A phenylalanine, displayed on a helix among methionine and leucine side chains and bordered by charged residues, marked the site addressed on a tetratricopeptide repeat protein from Planctomycetota.

The target sequence, possibly a single domain of the protein, was: MNHGTDARGIENNQKDRTRTNMTTRLEKLNQMLEREPQDAFLNFGVAMELVKAEDYAGAVARFDRLLSIDPDYTAGYHHKALAQLALDRIAEAQATLEAGVEAARRVDNAHALAEMSELLARVRATPR

The starting design was a helical minibinder of 85 residues: MSEEEEREEYEKELDEYEKLLEELLKRGIISKNTADKLRSYIRAMRAAPLSELTILFDYLFELFDFMRDDLEFYLEKERRRRRRR

Predicted complex (target, then binder):
Amino acid sequence: MNHGTDARGIENNQKDRTRTNMTTRLEKLNQMLEREPQDAFLNFGVAMELVKAEDYAGAVARFDRLLSIDPDYTAGYHHKALAQLALDRIAEAQATLEAGVEAARRVDNAHALAEMSELLARVRATPR
Amino acid sequence: MSEEEEREEYEKELDEYEKLLEELLKRGIISKNTADKLRSYIRAMRAAPLSELTILFDYLFELFDFMRDDLEFYLEKERRRRRRR
Repeated sequence: MNHGTDARGIENNQKDRTRTNMTTRLEKLNQMLEREPQDAFLNFGVAMELVKAEDYAGAVARFDRLLSIDPDYTAGYHHKALAQLALDRIAEAQATLEAGVEAARRVDNAHALAEMSELLARVRATPR
Repeated sequence: MSEEEEREEYEKELDEYEKLLEELLKRGIISKNTADKLRSYIRAMRAAPLSELTILFDYLFELFDFMRDDLEFYLEKERRRRRRR
């Protein structure tokens, strides 16, 4: 069972406390947000933790806060739409992707534009 | 063993974070304001004494770890698609 030797061969025994770090990760983000509530990176991090917890409605609300702070944050539109699709809210996801396409054009990012345009086409092809 | 070797490894990791930061900014995954703030964090980590790096590294390392995992998955998927066909 020594096949899992990674590039780092040295293990820290104190990593056994990762369970405490997992339960406090969201608490640390929220504490930092109390002092910097308009930080886009921290709000994006909280939204992604909510996605991991399958709290898609909470994630959508946090992506809305992120996008009100920084409307050029194209990854926020992309992940918000995915969370809306997980909630079966197809019309809302379409509107989010349309705003995301506009943001990608504003910052001149062809890669983000292509990705969200492809998803938008799929969403429009979905039957009611 | 050596604190000089530990410092060199941290500086290499910070150099890689700066490279990833530039690619994220170029692709529009993060905004200019976010990139500037992350650069300030990297500068603070380079300047901090080792005893303070342990506390700052814990929570900053977790934040960069989220970004690094997503980026590595995305870049690896693109590389495999290009090479495999």

Nothing was measured in a laboratory: a model predicted the structures, and its assessment of the interface decided each outcome. At the outset, binder Thr34, Leu63 and Met67 surrounded that phenylalanine, target Phe41, while binder Tyr59 and Phe66 rested against target Met32 and Arg25, respectively.

The first step combined I30L, in the loop after helix 1, with D69E in helix 3, and the modelled interface improved. Ile30 had only grazed target Tyr73, whereas Leu30 lay against target Phe41. Asp69 had lacked a steady partner, but glutamate, longer by one methylene, formed a salt bridge with target Arg25. Either contact could have accounted for the gain, and both changes were carried forward.

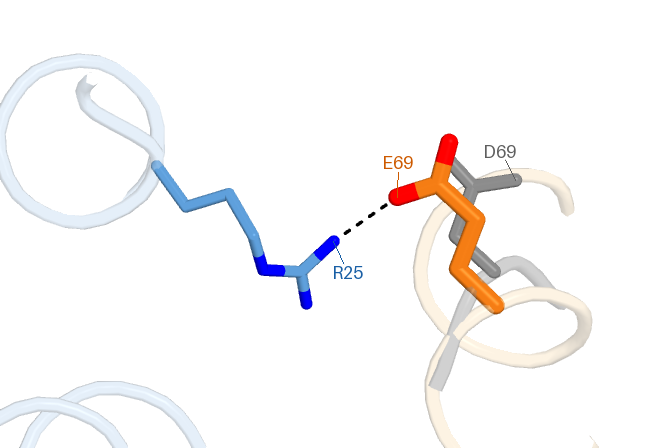
D69E beside target Arg25, with the old binder laid onto the new pose, the old side chain in gray, the new in orange and the target residue in blue. Throughout, dashed lines are the polar contacts of just the one model drawn; only those that persist from model to model count as bonds in the text.

R27Y, at the end of helix 1, gave a far poorer predicted binder than the running best. Arg27 had leaned on target His111. The variant could not be placed on the target with confidence, so no contacts were available to explain the loss.

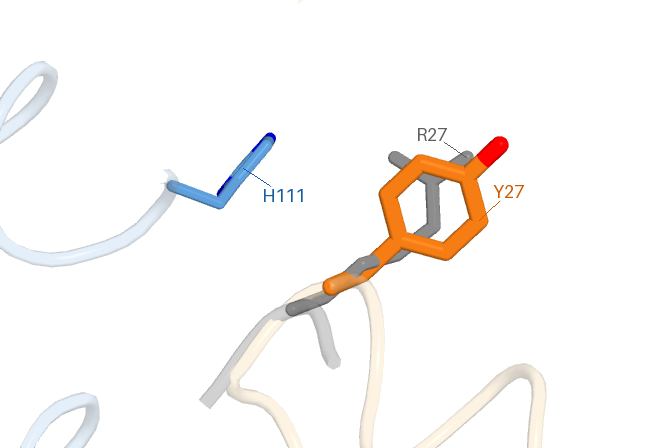
R27Y near target His111, with the variant laid onto the earlier pose.

With D70Y, in helix 3, the design underperformed in silico. Binder Asp70 had formed a salt bridge with target Arg25; the tyrosine instead met target Phe44 and Met48 and hydrogen-bonded to His79, while binder Ile29 also reached Phe44. In this setting the new contacts apparently did not repay the lost charge pair, and the change was set aside.

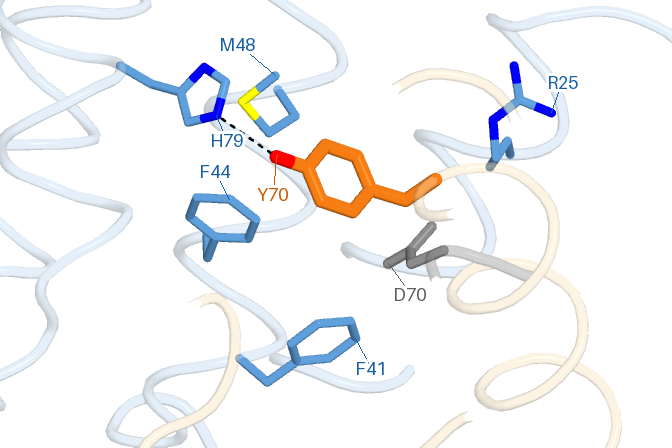
D70Y among target Arg25, Phe41, Phe44, Met48 and His79.

The next step, M67F in helix 3, caused the modelled interface to deteriorate sharply. Met67 had lain against target Phe41, and no reliable pose remained after its replacement. A rigid ring may have been too bulky for a space to which flexible methionine could adapt.

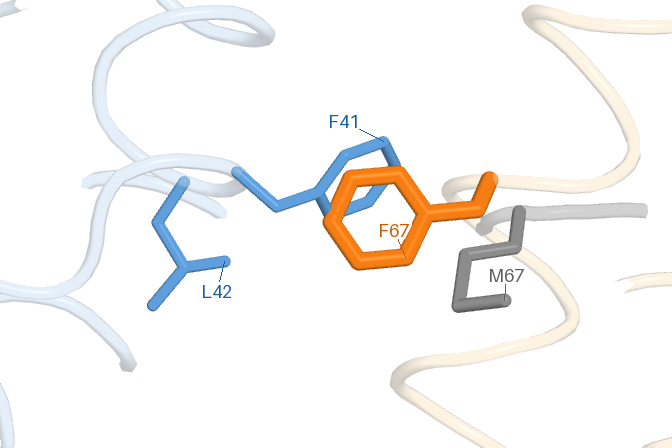
M67F superimposed on the earlier pose, beside target Phe41 and Leu42.

Pairing T54K with F66S, both in helix 3, produced a much poorer predicted binder. Thr54 had no consistent target contact, but Phe66 had covered target Arg25, Lys28, Leu29 and Met32. The variant's placement was uncertain. Loss of that broad aromatic contact was a plausible cause, although this step did not separate the two changes.

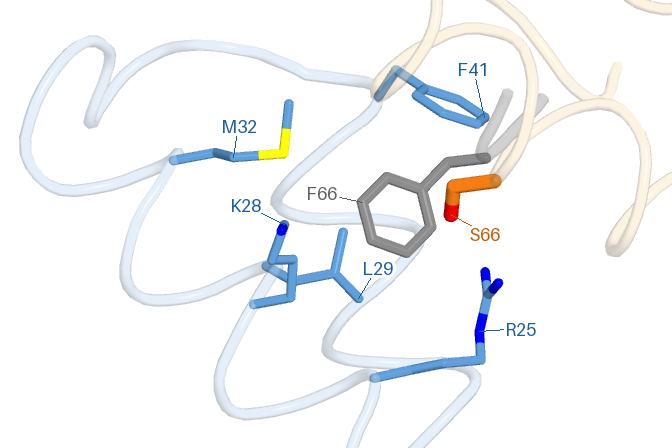
F66S on the earlier pose, with target Arg25, Lys28, Leu29, Met32 and Phe41.

A variant carrying I29F in the loop with Y59L and F66E in helix 3 underperformed heavily in silico. In the running best, the backbone of Ile29 hydrogen-bonded to target Tyr73, Tyr59 touched target Met32 and Leu42, and Phe66 covered the patch around target Leu29. A carboxylate would probably suit that partly nonpolar patch poorly, but with three changes and no dependable pose, the cause stayed unresolved.

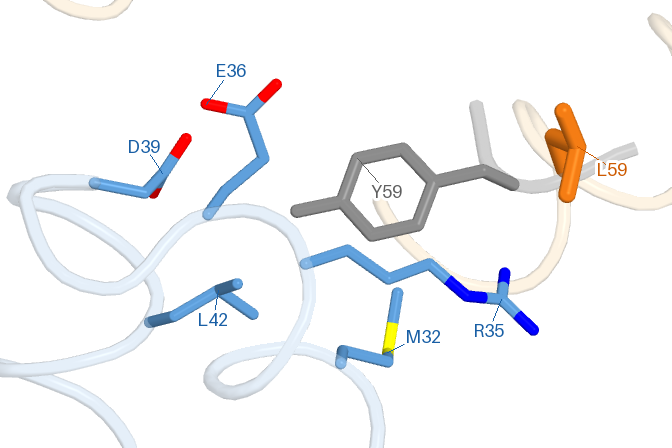
Y59L on the earlier pose, near target Met32, Arg35, Glu36, Asp39 and Leu42.

When R27A, E62R and E69D were made together, the modelled interface deteriorated greatly. Arg27 had contacted target His111, while Glu62 and Glu69 in helix 3 had paired with target Lys28 and Arg25. No convincing arrangement emerged for the variant. Arginine facing Lys28 could have turned attraction into repulsion, though trimming the other two side chains may also have mattered.

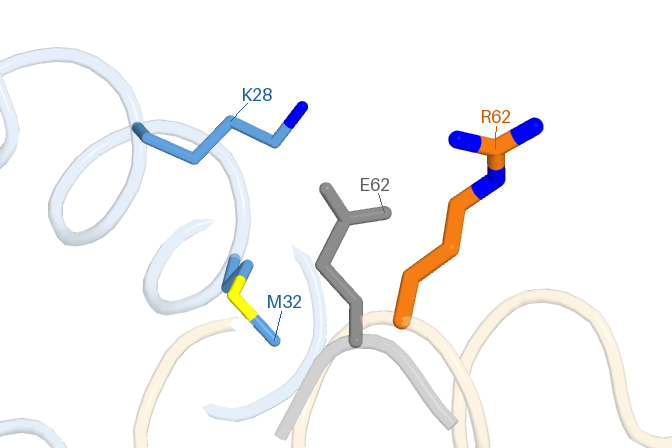
E62R overlaid on the earlier pose, beside target Lys28 and Met32.

The combination of R27Y, R68E and D70Y outperformed the running best in silico by a wide margin. Tyr27 kept the contact with target His111, and Glu68 in helix 3 just brushed target His3, where arginine had made no steady contact. Tyr70 gave up the aspartate's salt bridge and settled against target Phe41, Phe44, Gly45 and Met48, hydrogen-bonding to Glu49 and the Gly45 backbone. Glycine leaves room on a helix surface, which can suit a ring tipped with a hydroxyl. Elsewhere, binder Asp65 paired with target Arg25, binder Lys26 reached His111 and binder Phe66 reached Phe41, while the binder loop lost its Gly28 hydrogen bond to target Thr74 and its Ser31 contact with Tyr73.

Each tyrosine had been unfavorable alone, so the benefit appeared to depend on context. Glu68 may have helped indirectly, or the tyrosines may have supported a shared pose, but R68E was never tested separately. All three changes entered the running best.

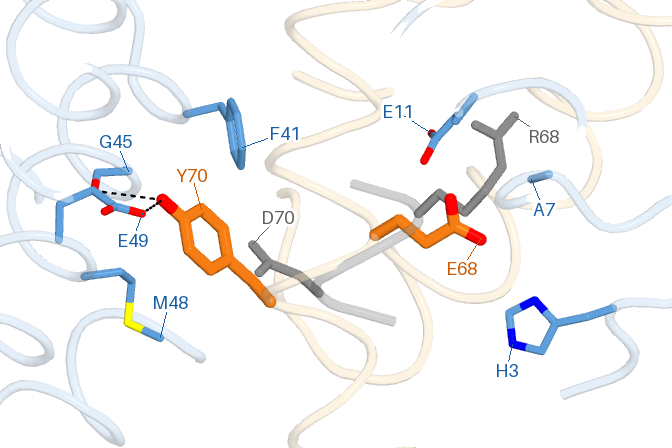
D70Y and R68E, with the old binder laid onto the new pose and target residues including His3, Phe41, Gly45, Met48 and Glu49.

E23R and Y27Q, both in helix 1, yielded a far poorer predicted binder. Position 23 had no stable partner before or after, whereas Gln27 retained only a glancing contact with target His111. The binder shifted, its Lys26 leaving His111 and its Glu62 no longer resting on target Lys28, although the two lost loop contacts returned. This suggested that the ring helped hold the pose, without excluding an effect of the charge reversal at position 23.

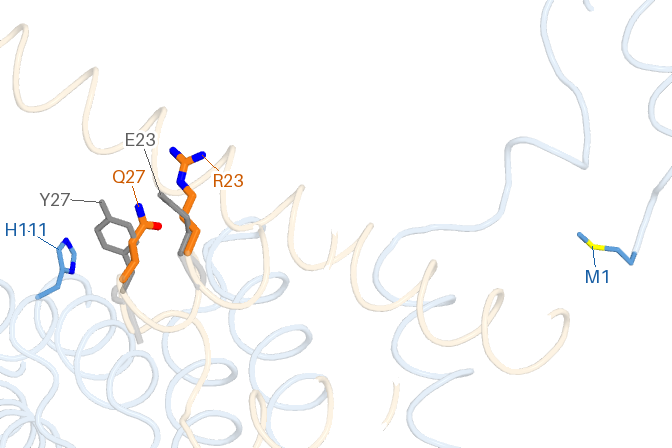
Y27Q and E23R with target Met1 and His111.

The modelled interface improved with Y74H, further along helix 3. Tyr74 had hydrogen-bonded to target His78 and His79; histidine still lay against His78 but bonded to His79 and target Glu115. The smaller ring, able to donate and accept hydrogen bonds, seemed better matched to this polar patch. Among other adjustments, binder Glu69 lost an unfavorable approach to target Glu49 and binder Ser31 regained target Tyr73, while binder Phe73 and Lys77 gave up contacts. Y74H was retained.

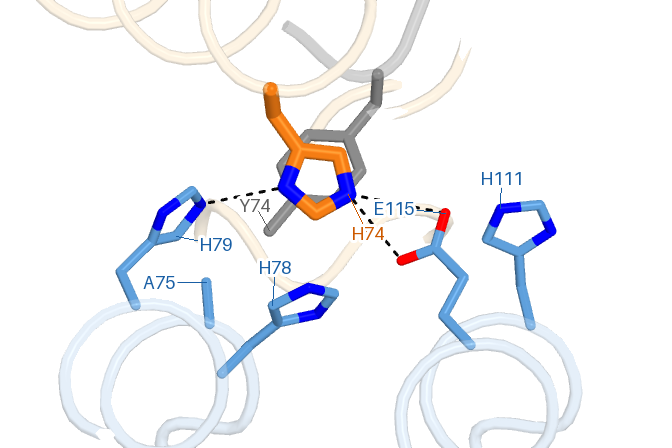
Y74H among target Ala75, His78, His79, His111 and Glu115.

E9A in helix 1, together with M67L, underperformed in silico. Position 9 made no regular target contact in either form, and Leu67 touched target Phe41 as methionine had. The contacts therefore did not explain the decline, though branched leucine may have fitted less closely.

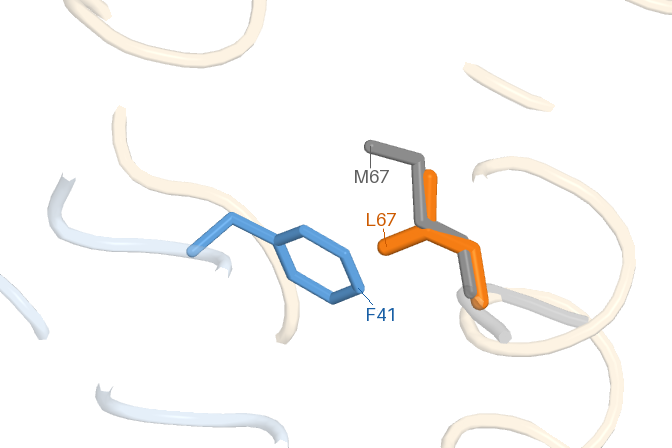
M67L against target Phe41.

Combining E9A with F61Y, in helix 3, left the modelled interface essentially unchanged. Neither position engaged the target before or after, although binder Arg85 came near the similarly charged target Arg122. The variant was not kept, but its tolerance of E9A pointed to M67L as the likelier liability in the preceding step.

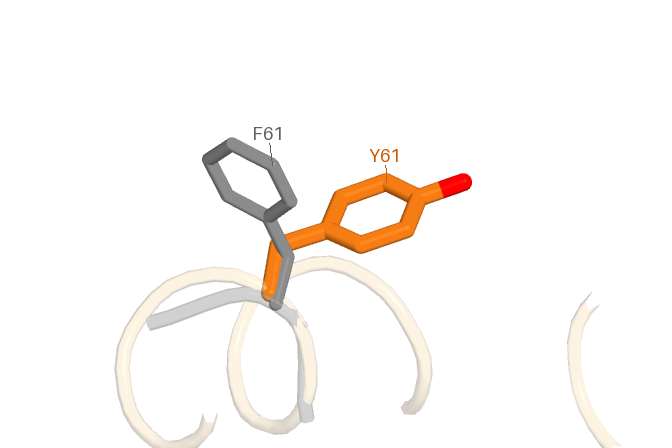
F61Y, with no target residue close enough to be drawn.

T54K with E62D performed about as well in silico as the running best. Position 54 still had no steady partner. Asp62 preserved the salt bridge with target Lys28 but lost target Met32, which binder Phe66 picked up. Charge thus seemed more important than length at position 62. Neither change was adopted.

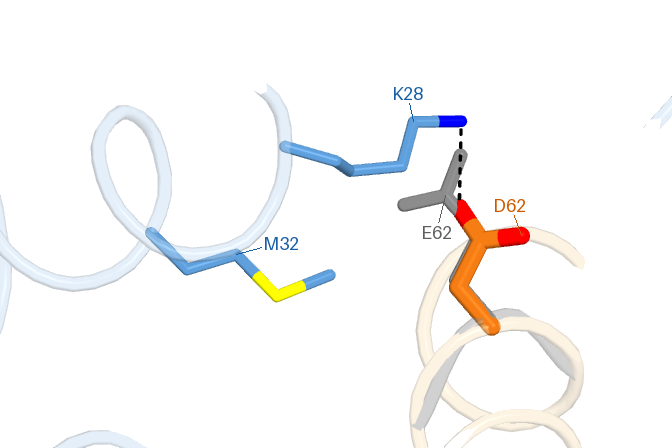
E62D beside target Lys28 and Met32, with the old binder laid onto the new pose.

After L25K, L30T and F66H were introduced, the modelled interface deteriorated markedly. Position 25, in helix 1, kept its backbone hydrogen bond to target Asn109. Thr30 lost the leucine's contact with target Phe41 and scarcely reached Tyr73, while His66 hydrogen-bonded to target Arg25 but no longer covered Lys28. The links from binder Ser31 to target Asp70 and from binder Glu62 to the Lys28 charge also disappeared. Reduced nonpolar cover around Phe41 was a possible cause, but no change was isolated.

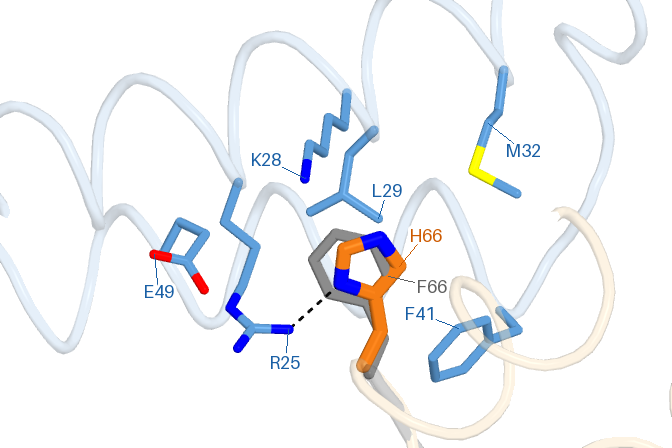
F66H among target Arg25, Lys28, Leu29, Met32, Phe41 and Glu49.

The loop change S31D made a poorer predicted binder. Serine had hydrogen-bonded to target Asp70 and touched Tyr73; aspartate instead set one negative charge beside another. Binder Lys37 also lost its salt bridges to target Glu36 and Asp39. Repulsion along this acidic edge probably outweighed the contacts gained elsewhere.

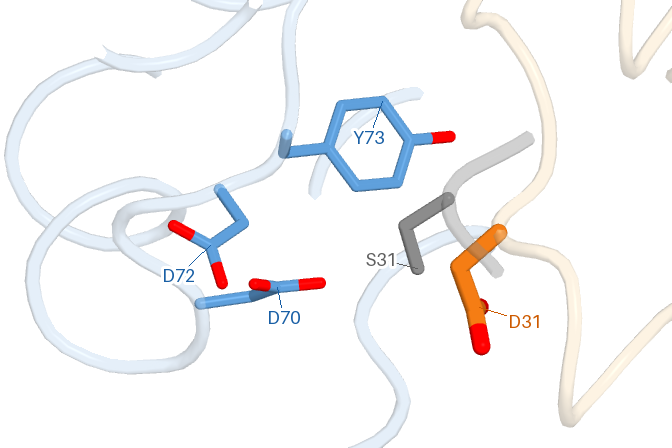
S31D near target Asp70, Asp72 and Tyr73.

F66S alone made no appreciable difference to the modelled interface and was not carried forward. Serine lost the ring's contacts with target Lys28 and Leu29, but still touched Phe41 and hydrogen-bonded to Arg25. Both F66S and T54K had now been tolerated in separate variants. Their earlier joint failure may have reflected the pairing itself, or a greater dependence on Phe66 before Tyr27, Tyr70 and His74 were present.

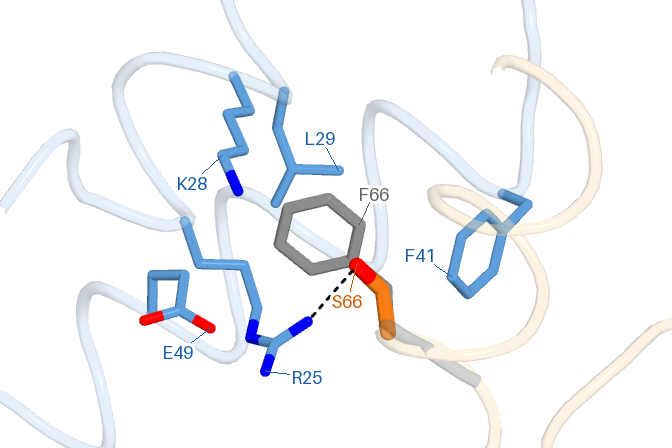
F66S with target Arg25, Lys28, Leu29, Phe41 and Glu49.

The best design overall carried R27Y, I30L, R68E, D69E, D70Y and Y74H. It was a far better predicted binder than the starting design, and its interface was modelled with confidence.

Its sequence was: MSEEEEREEYEKELDEYEKLLEELLKYGILSKNTADKLRSYIRAMRAAPLSELTILFDYLFELFDFMEEYLEFHLEKERRRRRRR

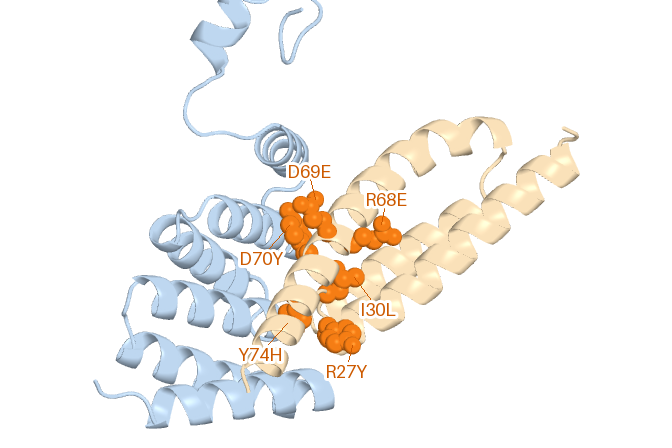
The whole final complex, with the target in pale blue, the binder in pale orange and the side chains that differ from the start as orange spheres.

Taken together, the predictions favored a binder that enclosed target Phe41 with nonpolar side chains at positions 30, 63 and 67, with methionine apparently preferred to phenylalanine or leucine at 67. They favored Tyr70 over target Gly45 and Tyr27 against target His111, although these helped only when introduced together and with Glu68, and histidine at 74 facing target His78, His79 and Glu115. At the rim, the favored designs offered complementary partners: either acid at 62 for target Lys28, glutamate at 69 for target Arg25 and Lys52, lysine at 37 for target Glu36 and Asp39, and serine at 31 for target Asp70. Position 66 accepted serine once the wider interface was in place. The predictions argued against an acid at 31 and, less directly because other changes accompanied them, against a positive charge at 62, a small polar residue at 30 and removal of the ring at 27.